# Side-chain changes in a nanobody against a ribosomal subunit interface protein

Target, the ribosomal subunit interface protein from Mycoplasmatota: MTSHFETKLAKIMRFDMIDHDNIKAEVVKYEKEDCYTVRLNVSIIKGSVIRSEASAKDVLTAINEVIEKCLDQIRRVKTKHSVKKPNHN

Starting nanobody: ELQLVESGGGLVQAGGSLTVSCAASGFTFSDYGLGWSRQAPGKERELVAYISLSGSTPYEDTVKGRFTISRDNAKNTLYLQMNSLKPEDTAMYYCARYSFFEGGRNYWGQGTQVTVSG

In silico complex, binder last:
Amino acid sequence: MTSHFETKLAKIMRFDMIDHDNIKAEVVKYEKEDCYTVRLNVSIIKGSVIRSEASAKDVLTAINEVIEKCLDQIRRVKTKHSVKKPNHN
Amino acid sequence: ELQLVESGGGLVQAGGSLTVSCAASGFTFSDYGLGWSRQAPGKERELVAYISLSGSTPYEDTVKGRFTISRDNAKNTLYLQMNSLKPEDTAMYYCARYSFFEGGRNYWGQGTQVTVSG
């Protein structure tokens, strides 16, 4: 489980706009529902926190889903920053 | 007990090469993703290179093609090979061990200074 998450997290670590010192994940097993919930919080440097969550019966599936959701949100933030005109003169 | 000890820093001319090393102890080295971060005067600490448990090696854009991160699990040592060094690479370089789960924390060593004169 840890090694799978670490492998997938490499996809997020490449973005220089995130605060690499402030990435937090939580894995919770809900025994009654027989499922796992994975939460991932990724801070943007001088920005908001991207909060992503996914649930599945298989913990590896939940990890994959939360990473993809987080990547989608990172890409949206990156596109927004790339479209804005810099106003430094 | 957990220790990350960087070494190999120094003064190097622009265009030159340097390898820094990080000796790790006090934890199971092969169980963690590791990285190199750097902090230049007046700047925030930034991740330069990361190596995952599966061997994926994302790099910060300005060092891609010039820097190579690697690990030797048998020696508990992390490496950063730096080629084509530029004055803007001047910084204190820190070895990092990442833990992203609740209850874990990130650790950094004391750093090794790399100074690129040009």

The site spans the target's N-terminal helix (Thr2 to Arg14), a loop containing His20 and Asp21, and a strand (Ile23 to Val27). The binder's CDR2 loop lies against the helix, CDR3 reaches both helix and strand, and framework residues meet the target's loop. Numbering runs sequentially along each chain and follows no antibody scheme.

Every structure, gain, loss and tie described here is computed rather than measured. Each variant is made from the best design so far and compared with it, and only improvements carry forward.

## 1. Position 52

For binding, is p.Ser52Ala one to keep or toss?

Prediction: Toss; modelled binding worsens. Ser52 in CDR2 only grazes target Glu6, Thr7 and Ala10, yet with alanine the binder has no reliable placement. Such light contacts do not explain the loss.

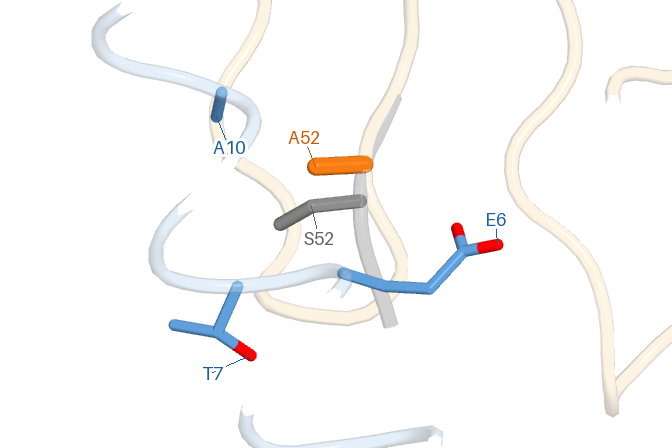
p.Ser52Ala beside target Glu6, Thr7 and Ala10, with the old side chain gray, the new one orange and target residues blue. Each close-up shows one of several predicted models, with close polar atoms joined by dashes; a bond that most other predictions lack is treated as absent in the text.

## 2. Positions 33 and 54

Is p.Gly33Tyr with p.Ser54Tyr expected to enhance or reduce affinity?

Prediction: It is expected to reduce it. Gly33 in CDR1 skims target Glu6, while Ser54 in CDR2 hydrogen-bonds to target Thr7. The variant cannot be placed with confidence, perhaps because large rings crowd the helix.

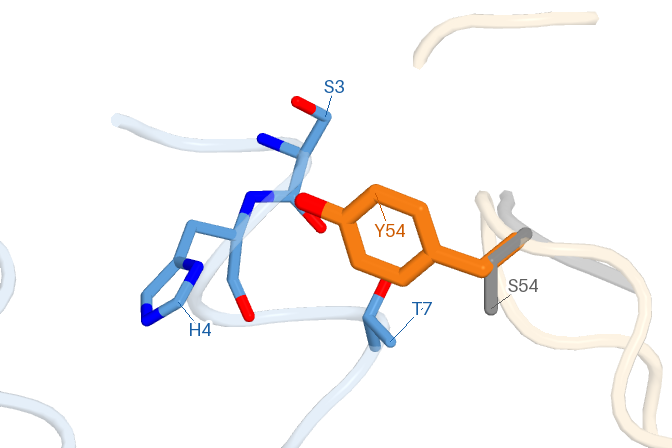
p.Ser54Tyr, overlaid on the earlier pose, near target Ser3, His4 and Thr7.

## 3. Positions 33 and 53

Would p.Gly33Ala with p.Leu53Ser make the binder better?

Prediction: Probably, yes, and by a wide margin. Ala33 rests against target Glu6, which glycine hardly reached. Leu53 lay against target Ser3 and Glu6, whereas Ser53 hydrogen-bonds to Glu6 through both side chain and backbone. Binder Tyr50 gains a bond to that glutamate's backbone, though binder Arg45 loses its salt bridge to target Asp21.

A snug, more polar setting plausibly suits the charged glutamate, but neither change can be credited alone. Both carry forward.

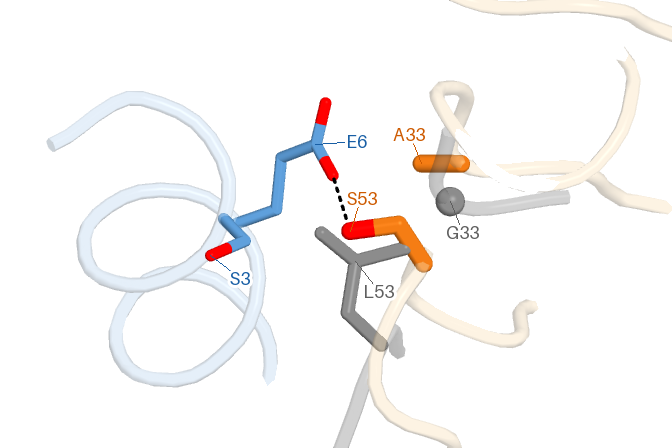
p.Leu53Ser and p.Gly33Ala with target Ser3 and Glu6.

## 4. Positions 100 and 106

How does p.Phe100His with p.Asn106Tyr look for binding?

Prediction: Very poor; computed binding deteriorates sharply. In CDR3, Phe100 nestles among target Phe5, Glu6, Leu9 and Ile23, while Asn106 only brushes target His20 and Asp21. No dependable pose emerges for the variant. Polar histidine may suit the mostly hydrophobic patch badly, although the tyrosine could also contribute.

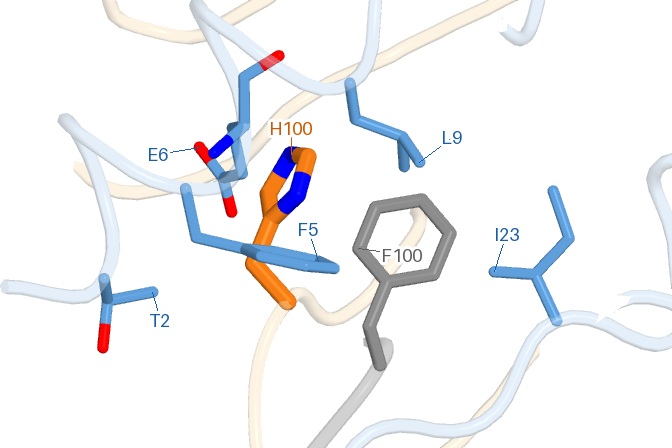
p.Phe100His, overlaid on the earlier pose, among target Phe5, Glu6, Leu9 and Ile23.

## 5. Position 58

Suppose you are considering ordering p.Pro58Thr. Does it bind better or worse than the best design so far?

Prediction: Better; predicted binding improves. Pro58 in CDR2 makes only glancing contact with target Ala10 and Arg14 at this stage. Threonine settles against both and against target Met13, and binder Asp61 gains a salt bridge to Arg14. Removing proline's rigid ring may let this segment fit the helix more closely. Thr58 carries forward.

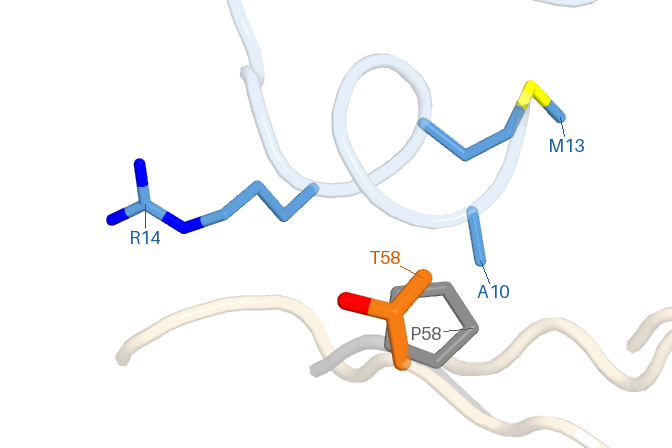
p.Pro58Thr beside target Ala10, Met13 and Arg14.

## 6. Position 100

Had the binder carried p.Phe100Trp, would it hold the target more firmly?

Prediction: No, it is expected to hold less firmly. Tryptophan keeps the contacts with target Phe5, Leu9 and Ile23 and the backbone hydrogen bond to target Ala25, but trades Glu6 for Met13. The larger ring probably fits less well between helix and strand.

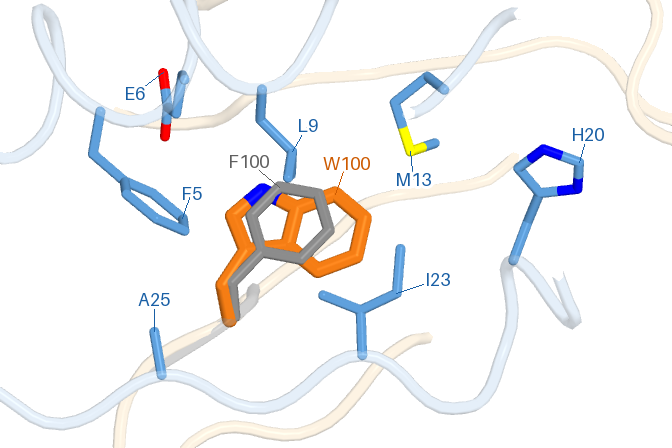
p.Phe100Trp among target Phe5, Glu6, Leu9, Met13, Ile23 and Ala25.

## 7. Position 100

Should p.Phe100Val be kept or tossed on binding grounds?

Prediction: Toss; modelled binding worsens greatly. Valine still touches target Phe5, Leu9 and Ile23 and adds packing against Ala25, but no longer reaches Glu6. Binder Ser53 loses its hydrogen bonds to Glu6, and binder Leu47 parts from target Met13. A short side chain here seems to unsettle the wider interface.

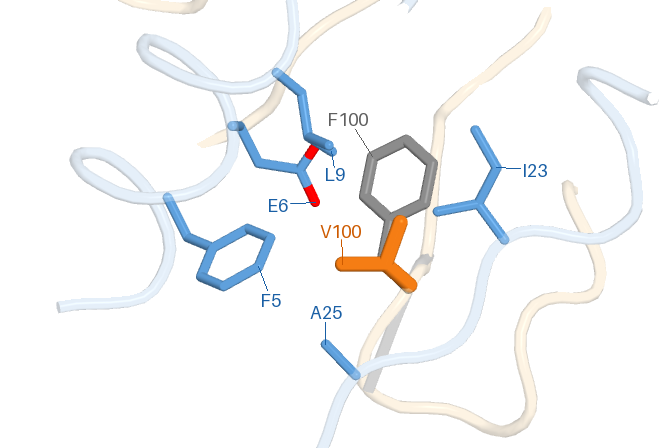
p.Phe100Val with target Phe5, Glu6, Leu9, Ile23 and Ala25.

## 8. Position 50

Is p.Tyr50Leu expected to be affinity-enhancing or affinity-reducing?

Prediction: It is expected to be strongly reducing. Tyr50 in CDR2 covers target Ala10 and Met13 and hydrogen-bonds to the Glu6 backbone. Leucine, shorter and without a hydroxyl, retains only Ala10. Binder Ser54 and Ser56 let go of target Thr7 while Ser52 and Ser54 pick up target Ser3, suggesting that CDR2 slips along the helix.

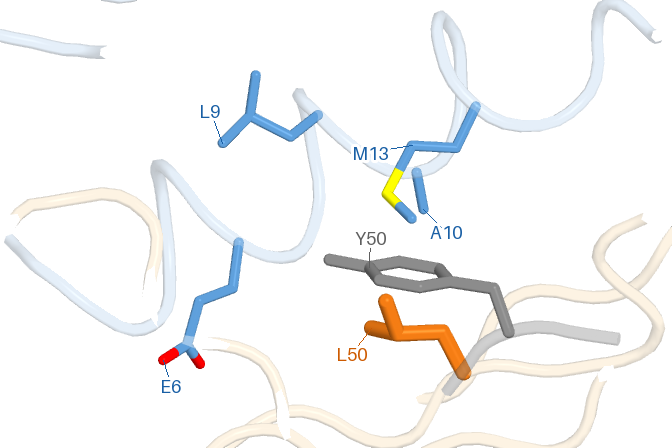
p.Tyr50Leu beside target Glu6, Leu9, Ala10 and Met13.

## 9. Positions 54 and 101

Would p.Ser54Leu with p.Phe101Leu improve the binder?

Prediction: Probably not; it looks worse. Position 54 exchanges a hydrogen bond to target Thr7 for packing against target Ser3. Phe101 in CDR3 spans target Met1, Thr2, Phe5, Ala25 and Val27, whereas leucine merely skims Thr2, Lys24 and Ala25. Binder Phe100 also loses Phe5. The missing ring, the missing hydrogen bond or both could be responsible.

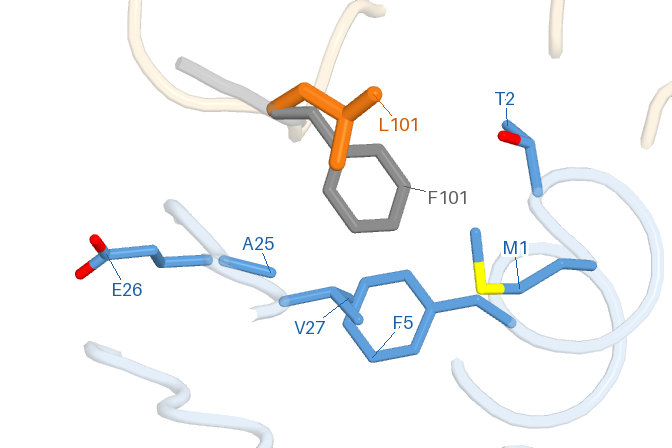
p.Phe101Leu among target Met1, Thr2, Phe5, Ala25 and Val27.

## 10. Positions 56 and 101

How does binding look with p.Ser56Arg and p.Phe101Val?

Prediction: Very poor; predicted binding falls steeply. Beforehand, Ser56 in CDR2 leans on target Thr7 and Phe101 bridges the target's N-terminus and strand. The variant's placement is uncertain. Valine may be too short to make that bridge, and arginine may be too bulky beside the helix.

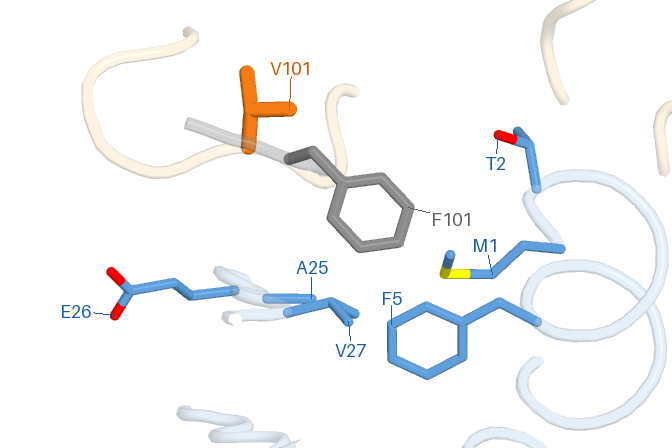
p.Phe101Val with target Met1, Thr2, Phe5, Ala25 and Val27.

## 11. Positions 52 and 56

If you ordered p.Ser52Ala with p.Ser56Val, would it bind better or worse than the best design so far?

Prediction: Better; computed binding improves. Ala52 stays against target Glu6 but gives up the hydrogen bond that Ser52 by now makes to target Thr7. Val56 touches Thr7 as serine did, and may offer its methyl group a better nonpolar partner.

Since p.Ser52Ala alone is unfavorable in the starting design, either Val56 outweighs its cost or the altered surroundings suit it. Both changes carry forward.

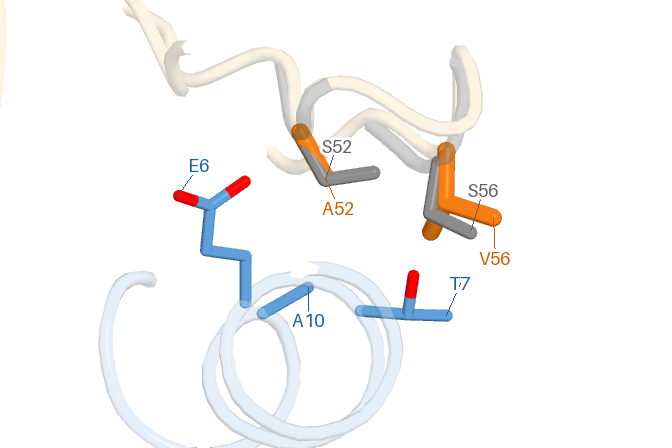
p.Ser52Ala and p.Ser56Val beside target Glu6, Thr7 and Ala10.

## 12. Positions 50 and 54

With p.Tyr50Lys and p.Ser54Thr, would the binder grip the target more firmly?

Prediction: No, the modelled grip is far weaker. Tyr50 and Ser54 both hydrogen-bond to the target helix, and their replacements yield no trustworthy pose. Threonine keeps a hydroxyl, whereas lysine puts a charge where a ring covered nonpolar target Ala10 and Met13. Lysine is the likelier cause, though it is not tested alone.

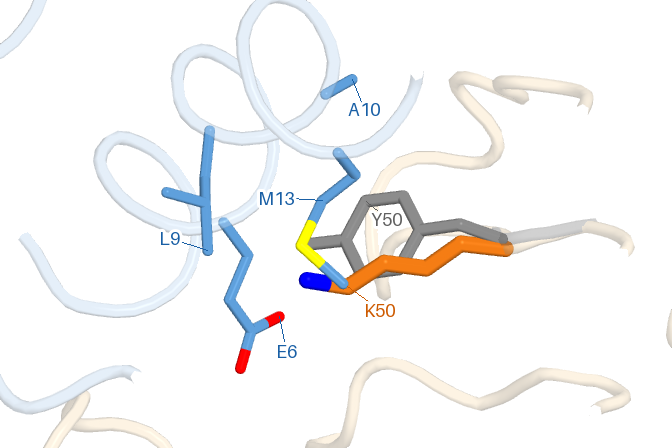
p.Tyr50Lys, overlaid on the earlier pose, near target Glu6, Leu9, Ala10 and Met13.

## 13. Position 100

Taking p.Phe100His on its own: keep or toss?

Prediction: Toss; binding is expected to be much worse. Histidine keeps target Phe5, Leu9 and the Ala25 backbone bond. It adds a hydrogen bond to the backbone of target Ile23 but stops packing against Ile23 and Glu6. Binder Tyr50 loses its bond to Glu6, and binder Thr58 leaves target Arg14. The new polar bond apparently cannot replace phenylalanine's hydrophobic fit.

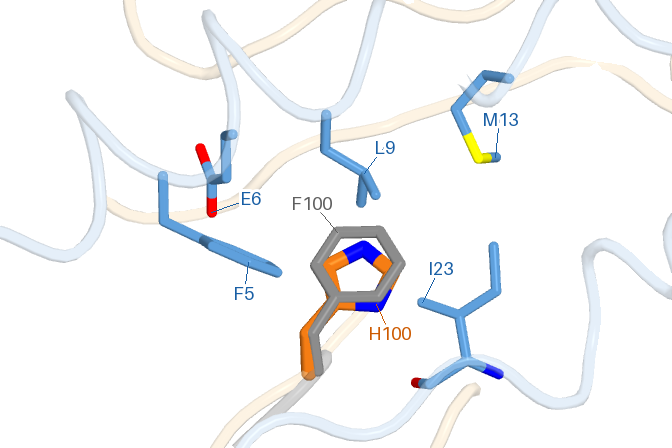
p.Phe100His among target Phe5, Glu6, Leu9, Met13 and Ile23.

## 14. Positions 32 and 98

Should p.Tyr32Arg with p.Tyr98Trp be expected to raise or lower affinity?

Prediction: It is expected to do neither. Arg32 in CDR1 forms a salt bridge with target Glu6, which tyrosine scarcely met. Trp98 in CDR3 preserves contact with target Met13 and adds hydrogen bonds to target Asp21 and the His20 backbone. However, binder Ala52 and Ser53 lose their hold on Glu6, so gains and losses may cancel. Neither change is retained.

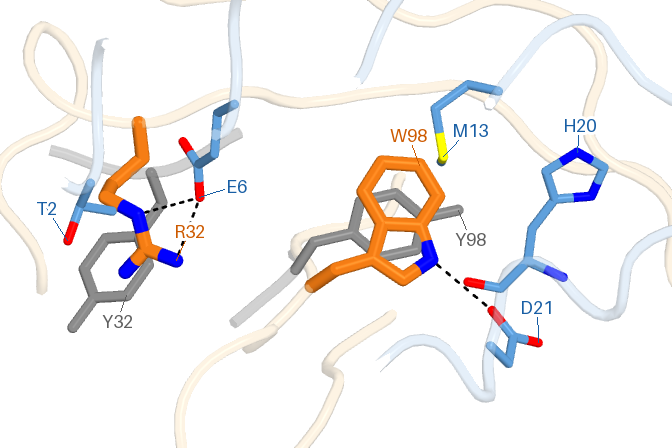
p.Tyr98Trp and p.Tyr32Arg with target Glu6, Met13, His20 and Asp21.

## 15. Position 102

Would p.Glu102Asp make for a better binder?

Prediction: Probably not; it looks unchanged. Glu102 in CDR3 sits near target Glu26, another negative charge. The shorter aspartate avoids that close approach and only grazes target Ala25, which suggests the repulsion costs little. Glu102 stays.

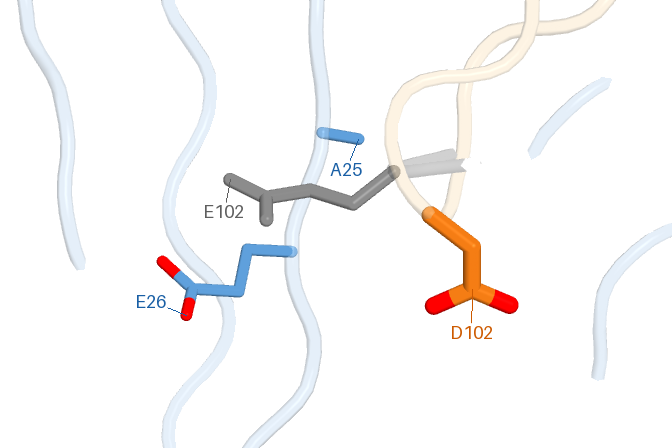
p.Glu102Asp beside target Ala25 and Glu26.

## 16. Positions 50 and 101

What is the binding outlook for p.Tyr50His with p.Phe101Ile?

Prediction: Very poor; modelled binding deteriorates badly. The pair replaces one ring lying over target Ala10 and Met13 and another reaching target Met1, Phe5 and Val27. No convincing pose results. Both replacements are smaller and may leave those surfaces poorly covered, but their effects cannot be separated.

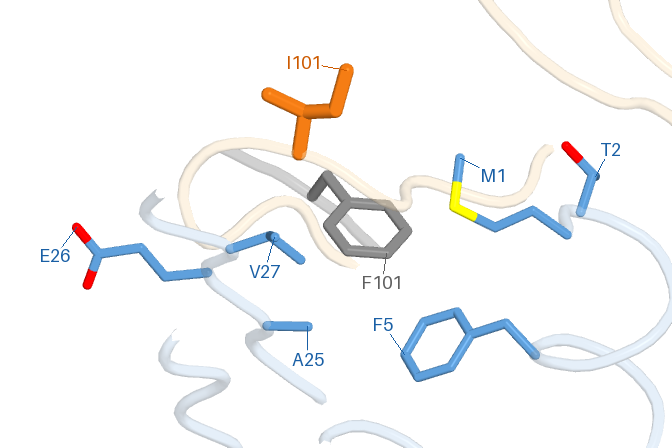
p.Phe101Ile among target Met1, Thr2, Phe5, Ala25 and Val27.

## 17. Positions 33 and 102

You are weighing an order for p.Ala33Gly with p.Glu102Thr. Does it bind better or worse than the best design so far?

Prediction: Far worse; predicted binding drops sharply. Gly33 keeps a backbone hydrogen bond to target Glu6 but loses alanine's packing there. Thr102 removes the charge near target Glu26 and hydrogen-bonds to the target's Ala25 backbone, which looks helpful. Suspicion therefore falls on glycine's missing methyl and greater flexibility, although the pair does not isolate it.

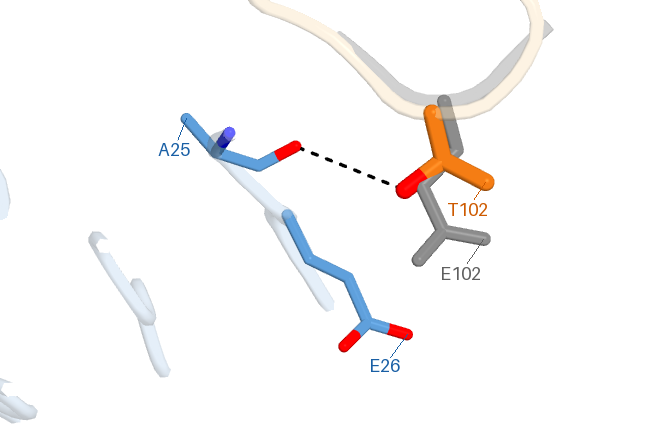
p.Glu102Thr beside target Ala25 and Glu26.

## What this target wants from a binder

The best design overall is variant 11, carrying p.Gly33Ala, p.Ser52Ala, p.Leu53Ser, p.Ser56Val and p.Pro58Thr. It is predicted to bind far better than the start, with a confidently modelled interface.

Final sequence: ELQLVESGGGLVQAGGSLTVSCAASGFTFSDYALGWSRQAPGKERELVAYIASSGVTTYEDTVKGRFTISRDNAKNTLYLQMNSLKPEDTAMYYCARYSFFEGGRNYWGQGTQVTVSG

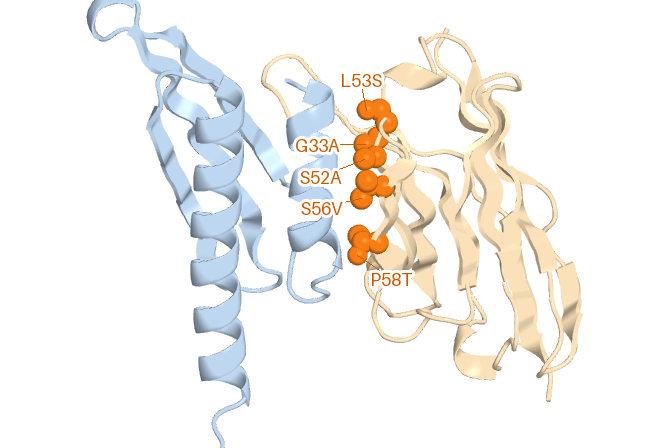
The whole final complex, with the target pale blue, the binder pale orange and side chains that differ from the start as orange spheres.

The predictions favor three aromatic anchors on the binder: Tyr50 over target Ala10 and Met13, Phe100 between helix and strand with its backbone bonded to target Ala25, and Phe101 against target Met1, Phe5 and Val27. Every variant replacing one fares worse, although Phe101 is only changed alongside other residues.

Around target Glu6 and Thr7, they favor compact binder side chains: Ala33, Ala52 and Val56 for packing, and Ser53 and Ser54 for hydrogen bonds. This support comes from paired changes. Thr58, facing target Ala10, Met13 and Arg14, is favored on its own.

They argue against a larger, smaller or more polar residue at binder position 100, leucine at 50, and tyrosines at 33 and 54 together. Extra polar bonds bring no predicted gain where existing contacts with target Glu6 are given up.